A methionine on a short helix marks one end of this binding site, which runs on through a valine and a proline to the edge of a β-strand. The site belongs to a bacterial enzyme, UDP-2-acetamido-3-amino-2,3-dideoxy-D-glucuronate N-acetyltransferase, and the binder is a 90-residue minibinder. All structures and binding outcomes here are computed, and none has been checked by experiment.

Target sequence: MEDGVFCGPSMVFTNIYNPRAEIGKMDQVRPTLVKKGATLGANCTIVCGHTIGSYAFIGAGAVVTKDVPDYALMVGNPARQIGWMCTCGERLNAALQCVVCKRKYEKVNEGLCPLNT

Starting binder: SNDFVVFPFQLLIVFDKKGKKSEINFGENSMFSKKEAIEILKEIIKLLKKAKKNGLTVKINGPGSFETDDKKDIQKLLKIFEEILEKLQQ

Predicted starting complex, target first:
Amino acid sequence: MEDGVFCGPSMVFTNIYNPRAEIGKMDQVRPTLVKKGATLGANCTIVCGHTIGSYAFIGAGAVVTKDVPDYALMVGNPARQIGWMCTCGERLNAALQCVVCKRKYEKVNEGLCPLNT
Amino acid sequence: SNDFVVFPFQLLIVFDKKGKKSEINFGENSMFSKKEAIEILKEIIKLLKKAKKNGLTVKINGPGSFETDDKKDIQKLLKIFEEILEKLQQ
């Protein structure tokens, strides 16, 4: 893996092929972008063609079927966002603050951006 | 950059009208740096433009495969790869 991205054991990047799809096969060639700091949990599946945001955390066994916002904590199949993760690896509180390292974040588009504090 | 890119296919082939191959081949689930992916995309786009211009057959192999000589299909492929290239270069 590149520096700053962790890939758990038995995780896969795949192409969900729908054998009955007559339209959209072209989209199945779309590459996946994994941004720095992302954690891809053990046995997770990343369906091709999506972006995994910076410092996103994909829980073990999760199946990601859409773009993942920066700093998002994703779990389940299909993966759903259940929170936000700090760059330090701790879950953020409801005020978008890490109580361990004190970093603060603000919502930008669908993801987060660190505040300079 | 610590970003990386994963292609969901291992082989892209363009066949000339005599059946001679031009191909881009790389490993399954290979992870490329942003810089490496940009160069791969530029080569893919170059081959697809040639195929569109000359009515050549394009084949893409991964876990599944598909093949086309239809210029509209090749233009859709170009659009996809050009969009990703643009995103990576920002």
């Amino acid at each position: 893996m590149e520096d700053g991205v962790f890939c758990g054991p038995s995780m896969v990047f795949t192409n969900i092929y729908n054998p009955r799809a007559e339209i959209g096969k072209m989209d199945q060639v779309r590459p996946t972008l994994v941004k720095k700091g992302a954690t891809l949990g053990a046995n997770c599946t990343i369906v091709c063609g999506h972006t995994i945001g910076s410092y996103a955390f994909i829980g073990a066994g999760a199946v990601v079927t859409k773009d993942v916002p920066d700093y998002a904590l994703m779990v389940g199949n299909p993966a759903r966002q259940i929170g936000w993760m700090c760059t330090c690896g701790e879950r953020l509180n409801a005020a978008l603050q890490c109580v361990v390292c004190k970093r603060k974040y603000e919502k930008v588009n669908e993801g987060l951006c660190p505040l300079n504090t | 950059s610590n970003d990386f890119v994963v292609f969901p296919f291992q082989l892209l082939i363009v066949f000339d009208k005599k059946g001679k191959k031009s191909e881009i081949n790389f490993g399954e689930n290979s992870m490329f740096s942003k810089k490496e992916a940009i160069e791969i995309l530029k080569e893919i786009i170059k081959l697809l433009k040639k195929a569109k211009k000359n009515g050549l057959t394009v084949k893409i192999n991964g876990p599944g495969s598909f093949e086309t000589d239809d210029k509209k299909d090749i233009q859709k492929l170009l659009k996809i790869f050009e969009e990703i290239l643009e995103k990576l270069q920002q």

The binder's first strand pairs with the backbone of target Thr32 and Val34, while its second helix lies across target Met26, Val29, Arg30 and Pro31. Each candidate is built from, and compared with, the best design so far, called the template.

## Candidate 1

G64E alters a binder loop and K76E the second helix; neither original residue keeps steady contact with the target. Together they make predicted binding stronger, and this candidate becomes the template. Glu64 forms a backbone hydrogen bond with target Asn15 and touches Ile16, while Glu76 meets target Met26. The wider interface probably helps, but neither edit can be credited alone.

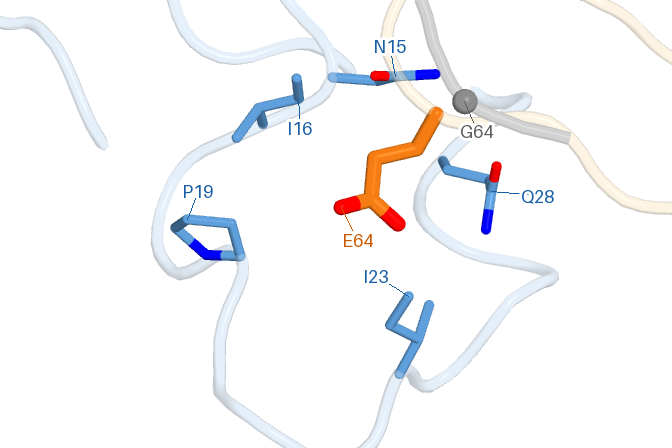
G64E, with the old residue in gray, the new in orange, and target residues including Asn15 and Ile16 in blue. These views use one predicted model apiece and draw its polar contacts as dashes; a bond that most other predictions lack is treated as absent in the text.

## Candidate 2

F81Y adds a hydroxyl to a second-helix ring that rests on target Val29. For this variant, predicted affinity declines. Tyr81 hydrogen-bonds to the Val29 backbone and touches target Pro31, but binder contacts with target Phe13, Asn15 and Val34 are lost elsewhere. Accommodating the hydroxyl may shift the binder.

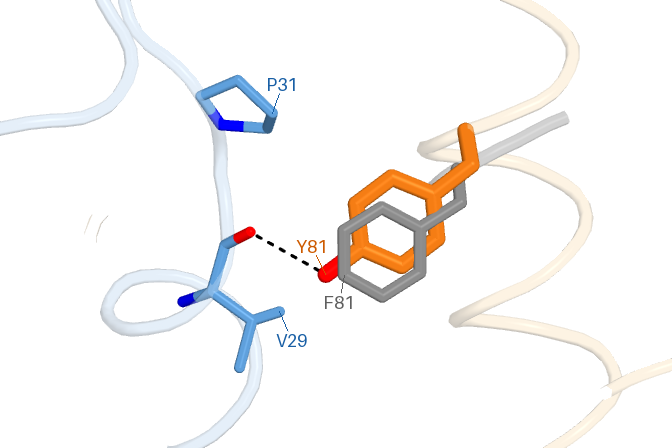
F81Y beside target Val29 and Pro31.

## Candidate 3

P8I replaces a loop proline that contacts target Asn15, Val29, Arg30 and Cys48. This binder should hold the target about as avidly as the template. Ile8 still reaches Asn15 and Cys48 but exchanges the others for target Phe13, Thr14 and Gln28, apparently an even trade.

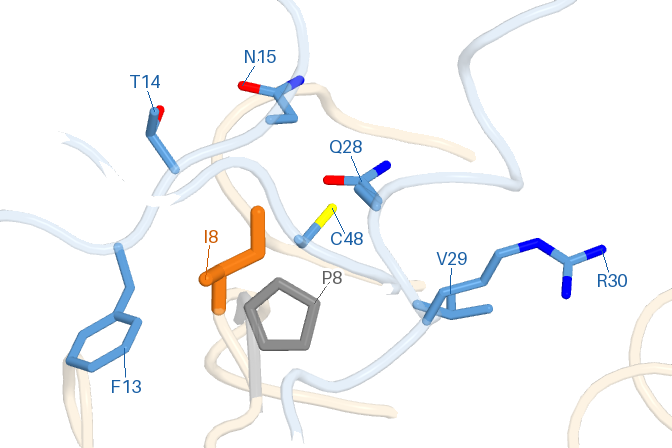
P8I among target Phe13, Asn15, Val29 and Cys48.

## Candidate 4

F66L shrinks a strand residue touching target Met26, Gln28 and Val29. The result is predicted to be a hit comparable to the template. Leu66 retains only Met26, suggesting that the ring's extra reach adds little.

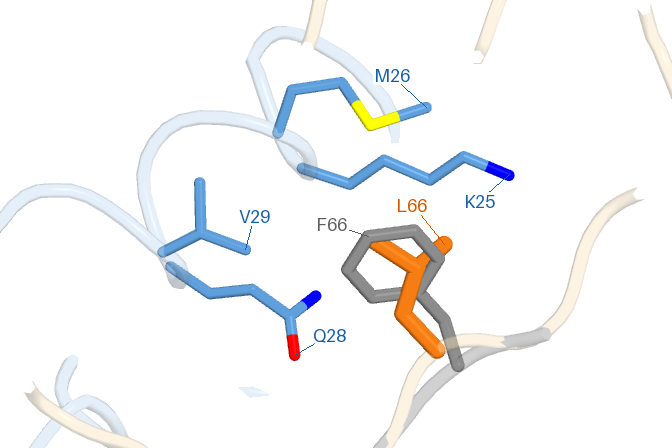
F66L near target Met26, Gln28 and Val29.

## Candidate 5

Consider M31Y with F81S. Binder Met31, on a strand, touches target Val5, Cys7 and Val34, while binder Phe81 covers target Val29. The pair badly hurts predicted binding. Tyr31 moves to target Phe13, and Ser81 has no lasting partner. Stripping hydrophobic cover from Val29 is a plausible cause, although the edits are not tested separately.

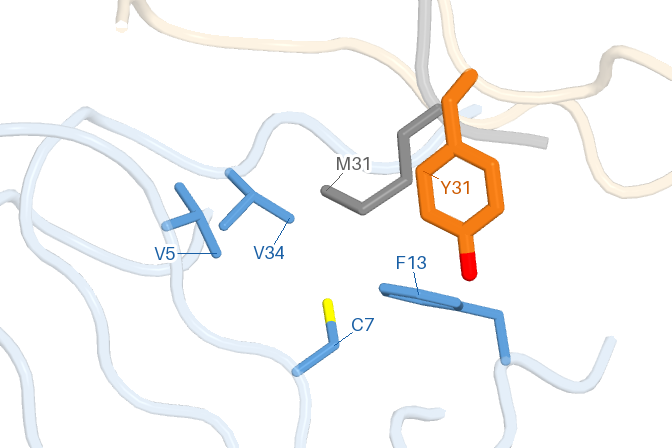
M31Y with target Val5, Cys7, Phe13 and Val34.

## Candidate 6

D3W replaces a loop aspartate that touches target Lys35 and hydrogen-bonds to the Lys36 backbone. Once it is introduced, the modeled interaction persists at about the same strength. Trp3 lies against target Leu33, Lys35 and Thr51, and this packing may offset the loss of the aspartate's bond.

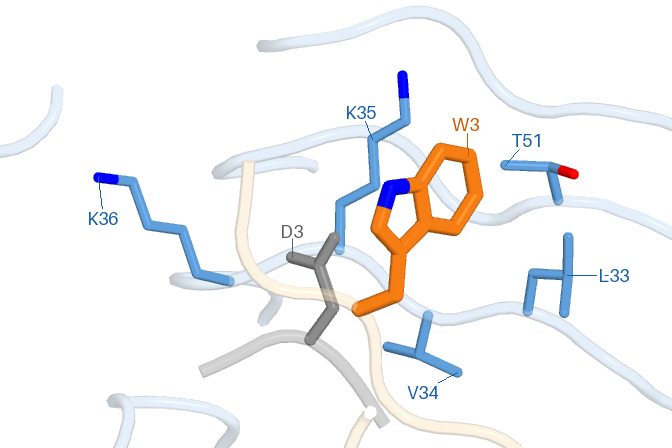
D3W near target Leu33, Lys35, Lys36 and Thr51.

## Candidate 7

V5M lengthens a first-strand residue that only grazes target Pro31, Thr32 and Leu33. The edit makes predicted binding essentially no different. Met5 settles against Pro31, perhaps too small a gain to matter.

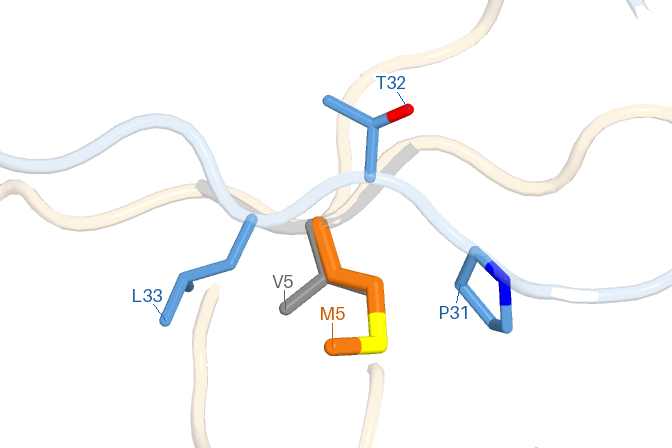
V5M beside target Pro31, Thr32 and Leu33.

## Candidate 8

E64H and F66Y change the glutamate at target Asn15 and Ile16 and the ring at target Met26, Gln28 and Val29. For this variant, computed affinity holds steady. His64 keeps the backbone hydrogen bond with Asn15, and Tyr66 keeps only Met26. That bond evidently does not require glutamate.

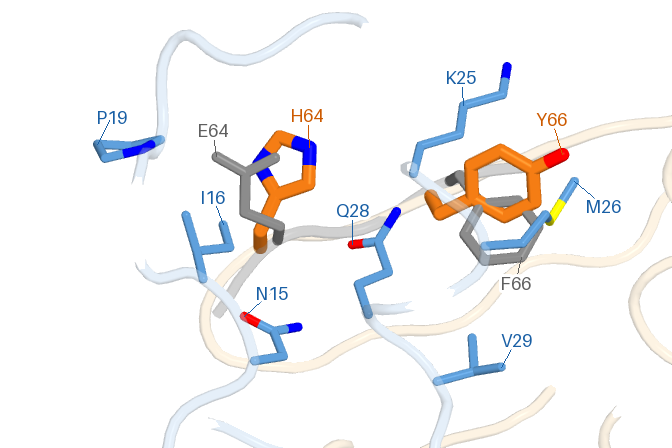
E64H and F66Y with target Asn15, Ile16, Met26 and Val29.

## Candidate 9

E76F puts a ring where a helix glutamate touches target Met26. This binder is expected to bind less avidly than the template. Phe76 still meets Met26, but binder Pro8 loses its backbone bond with target Asn15, and binder Pro63 leaves target Ile16. The bulky ring may disturb how the binder sits.

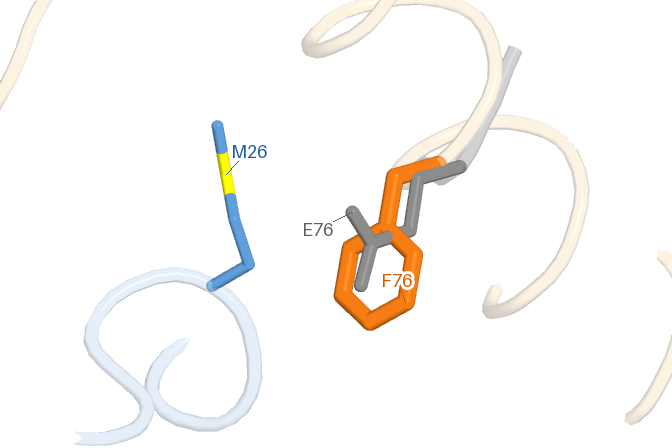
E76F beside target Met26.

## Candidate 10

I84F enlarges a residue late in the second helix that touches target Pro31. The binder is a stronger predicted hit and becomes the new template. Phe84 spans target Pro31, Thr32 and Leu33; nearby, binder Lys87 hydrogen-bonds to target Thr51 and binder Leu88 reaches Leu33. The broad ring probably seats this end of the helix against the target strand, outweighing contacts lost elsewhere.

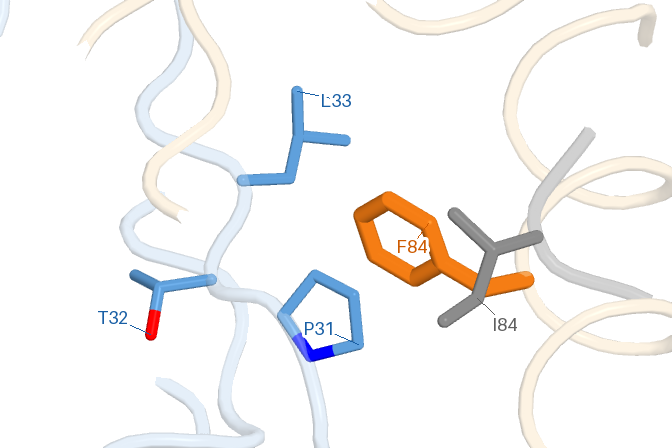
I84F with target Pro31, Thr32 and Leu33.

## Candidate 11

Take F4Y, in the first strand. Binder Phe4 touches target Met1, Val5, Phe13 and Val34 and pairs with the Val34 backbone. The edit scarcely changes predicted binding. Tyr4 keeps the backbone bond and the Val5 contact, while binder Asp73 gains a salt bridge to target Lys25. The lost packing seems either minor or compensated.

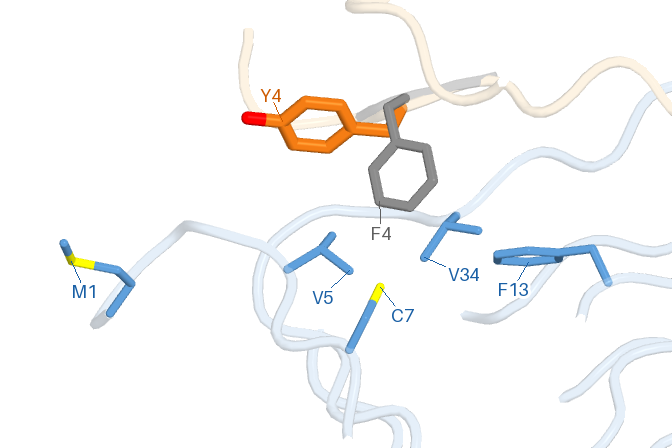
F4Y among target Met1, Val5, Phe13 and Val34.

## Candidate 12

F4G removes the same ring from its hydrophobic patch altogether. With glycine in place, the predicted interaction remains about as strong. Gly4 retains only the backbone bond with target Val34, suggesting that strand pairing matters more here than the side chain. Binder Met31, now touching target Val5, may also compensate.

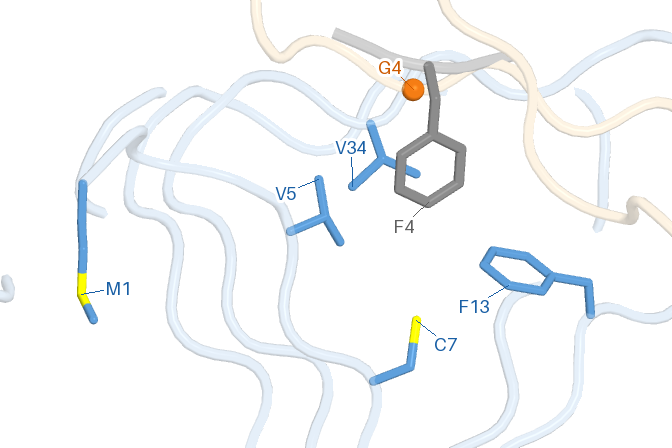
F4G among target Met1, Val5, Phe13 and Val34.

## Candidate 13

V5N places a polar amide where the binder's valine skims target Pro31, Thr32 and Leu33. It makes predicted binding weaker. Asn5 still brushes Thr32 and Leu33, and binder Asn2 leaves target Lys36. These contacts explain little; asparagine may suit a β-strand less well than valine or methionine.

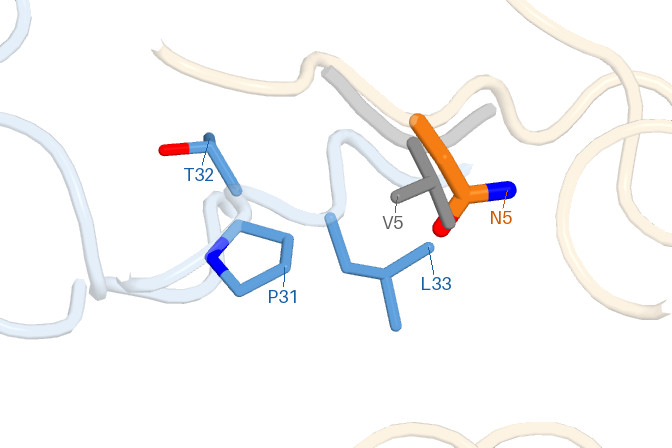
V5N beside target Pro31, Thr32 and Leu33.

## Candidate 14

I60L reshapes a strand residue touching target Val29. For this variant, predicted affinity stays level. Leu60 loses steady contact, but binder loops regain target Asn15 and Ile16, possibly balancing the loss.

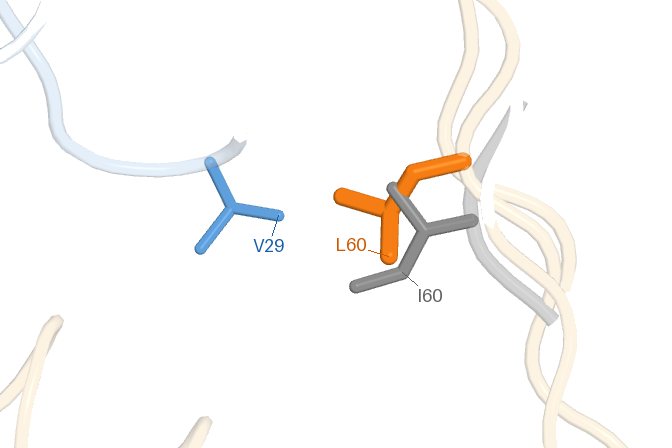
I60L near target Val29.

## Candidate 15

D73P replaces an aspartate that meets target Met26 early in the second helix. This binder should bind about as avidly as the template. Pro73 only grazes Met26, while binder Leu77 gains target Val29. Proline is often tolerated near the start of a helix, which may apply here.

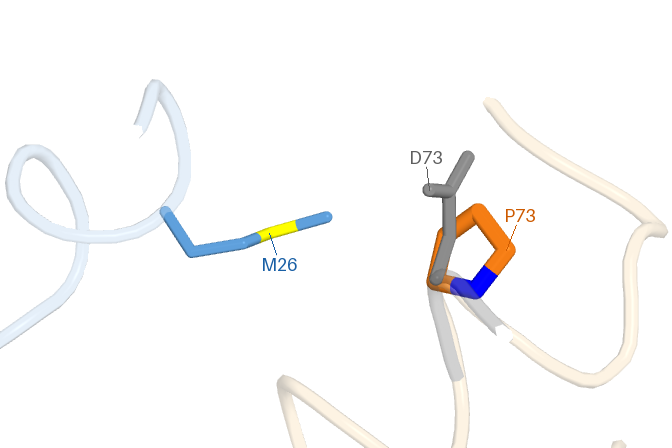
D73P near target Met26.

## Candidate 16

F66L returns on the current template, where the ring touches target Met26 and Val29. The modeled binder is again a comparable hit. Leu66 keeps Met26, and binder Leu77 reaches Val29, perhaps standing in for the ring.

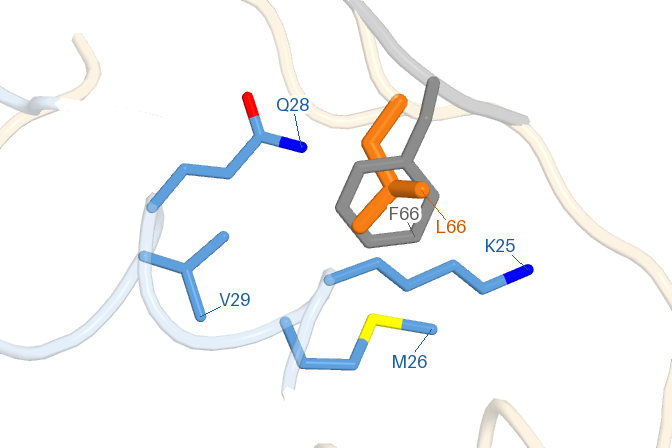
F66L with target Lys25, Met26, Gln28 and Val29.

## Candidate 17

Now consider E76I, replacing the glutamate against target Met26. It leaves predicted binding about the same. Ile76 preserves that contact, so a negative charge appears unnecessary, and phenylalanine's earlier penalty more likely reflects size or shape than hydrophobicity.

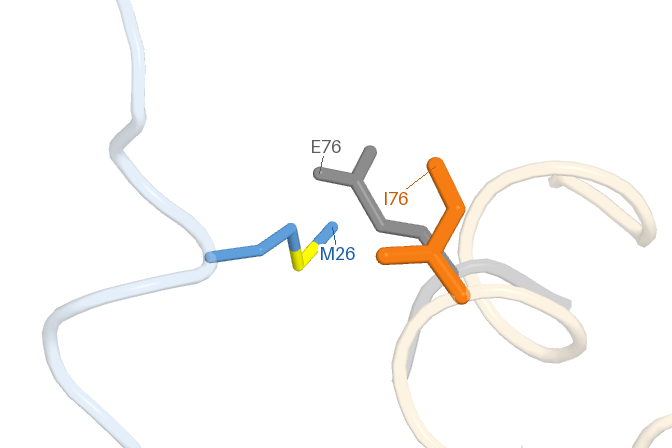
E76I beside target Met26.

## Candidate 18

F4G and F84L remove the rings facing the target's Phe13 patch and its Pro31 to Leu33 stretch, respectively. Once both are introduced, the modeled interaction weakens. Gly4 keeps its backbone bond, Leu84 reaches only Pro31, and binder Phe81 leaves target Val29. Because F4G alone is neutral, F84L is the likelier cause, though the losses may compound.

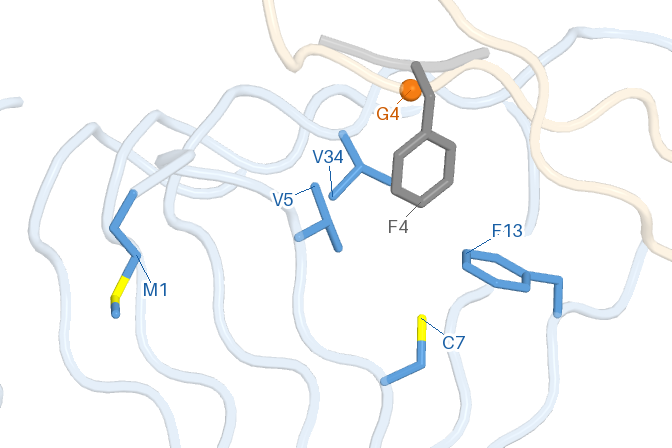
F4G with target Met1, Val5, Cys7, Phe13 and Val34.

## Candidate 19

L77E puts a charge on a second-helix residue lying against target Met26. It makes predicted binding far weaker. Glu77 touches target Met26 and Val29 and hydrogen-bonds to the Asp27 backbone, but binder Pro8, Ile60 and Glu76 lose target Cys48, Val29 and Met26, respectively. Drawing a carboxylate out of water into this nonpolar setting probably costs more than the bond repays.

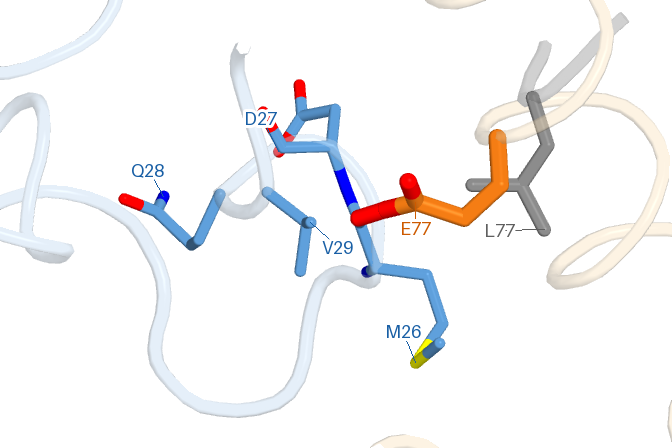
L77E among target Met26, Asp27, Gln28 and Val29.

## What the predictions favor

The best design overall is candidate 10, which carries G64E, K76E and I84F and is predicted to bind far better than the starting binder.

Final binder: SNDFVVFPFQLLIVFDKKGKKSEINFGENSMFSKKEAIEILKEIIKLLKKAKKNGLTVKINGPESFETDDKKDIQELLKIFEEFLEKLQQ

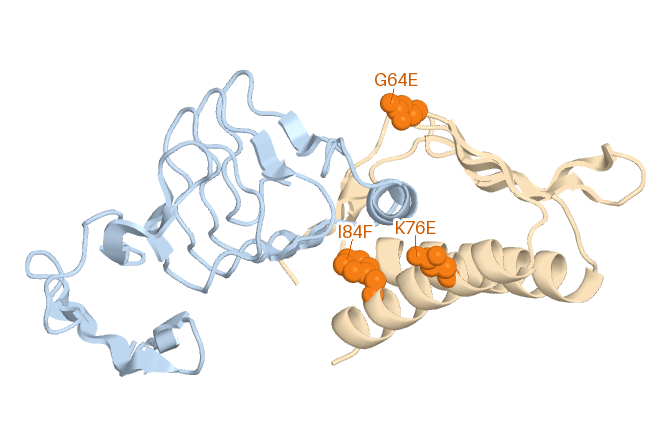
The final complex, with the target in pale blue, the binder in pale orange, and side chains that differ from the start as orange spheres.

The predictions favor a hydrophobic helix face running from target Met26 past Val29 and Pro31 to Leu33. On the binder, that means leucine at 77 and phenylalanine at 81 and 84, alongside the untested Ile80. They also favor a first strand paired with the backbone of target Thr32 and Val34, with valine or methionine at binder position 5.

Glutamates at binder positions 64 and 76 help as a pair, though neither charge appears essential. Binder positions 3, 4, 8, 60, 66 and 73 accept the single edits tried without predicted gain. The changes to avoid are a carboxylate at 77, tyrosine at 81, a bulky ring at 76, asparagine at 5, M31Y combined with F81S, and a smaller aliphatic side chain in place of the ring at 84.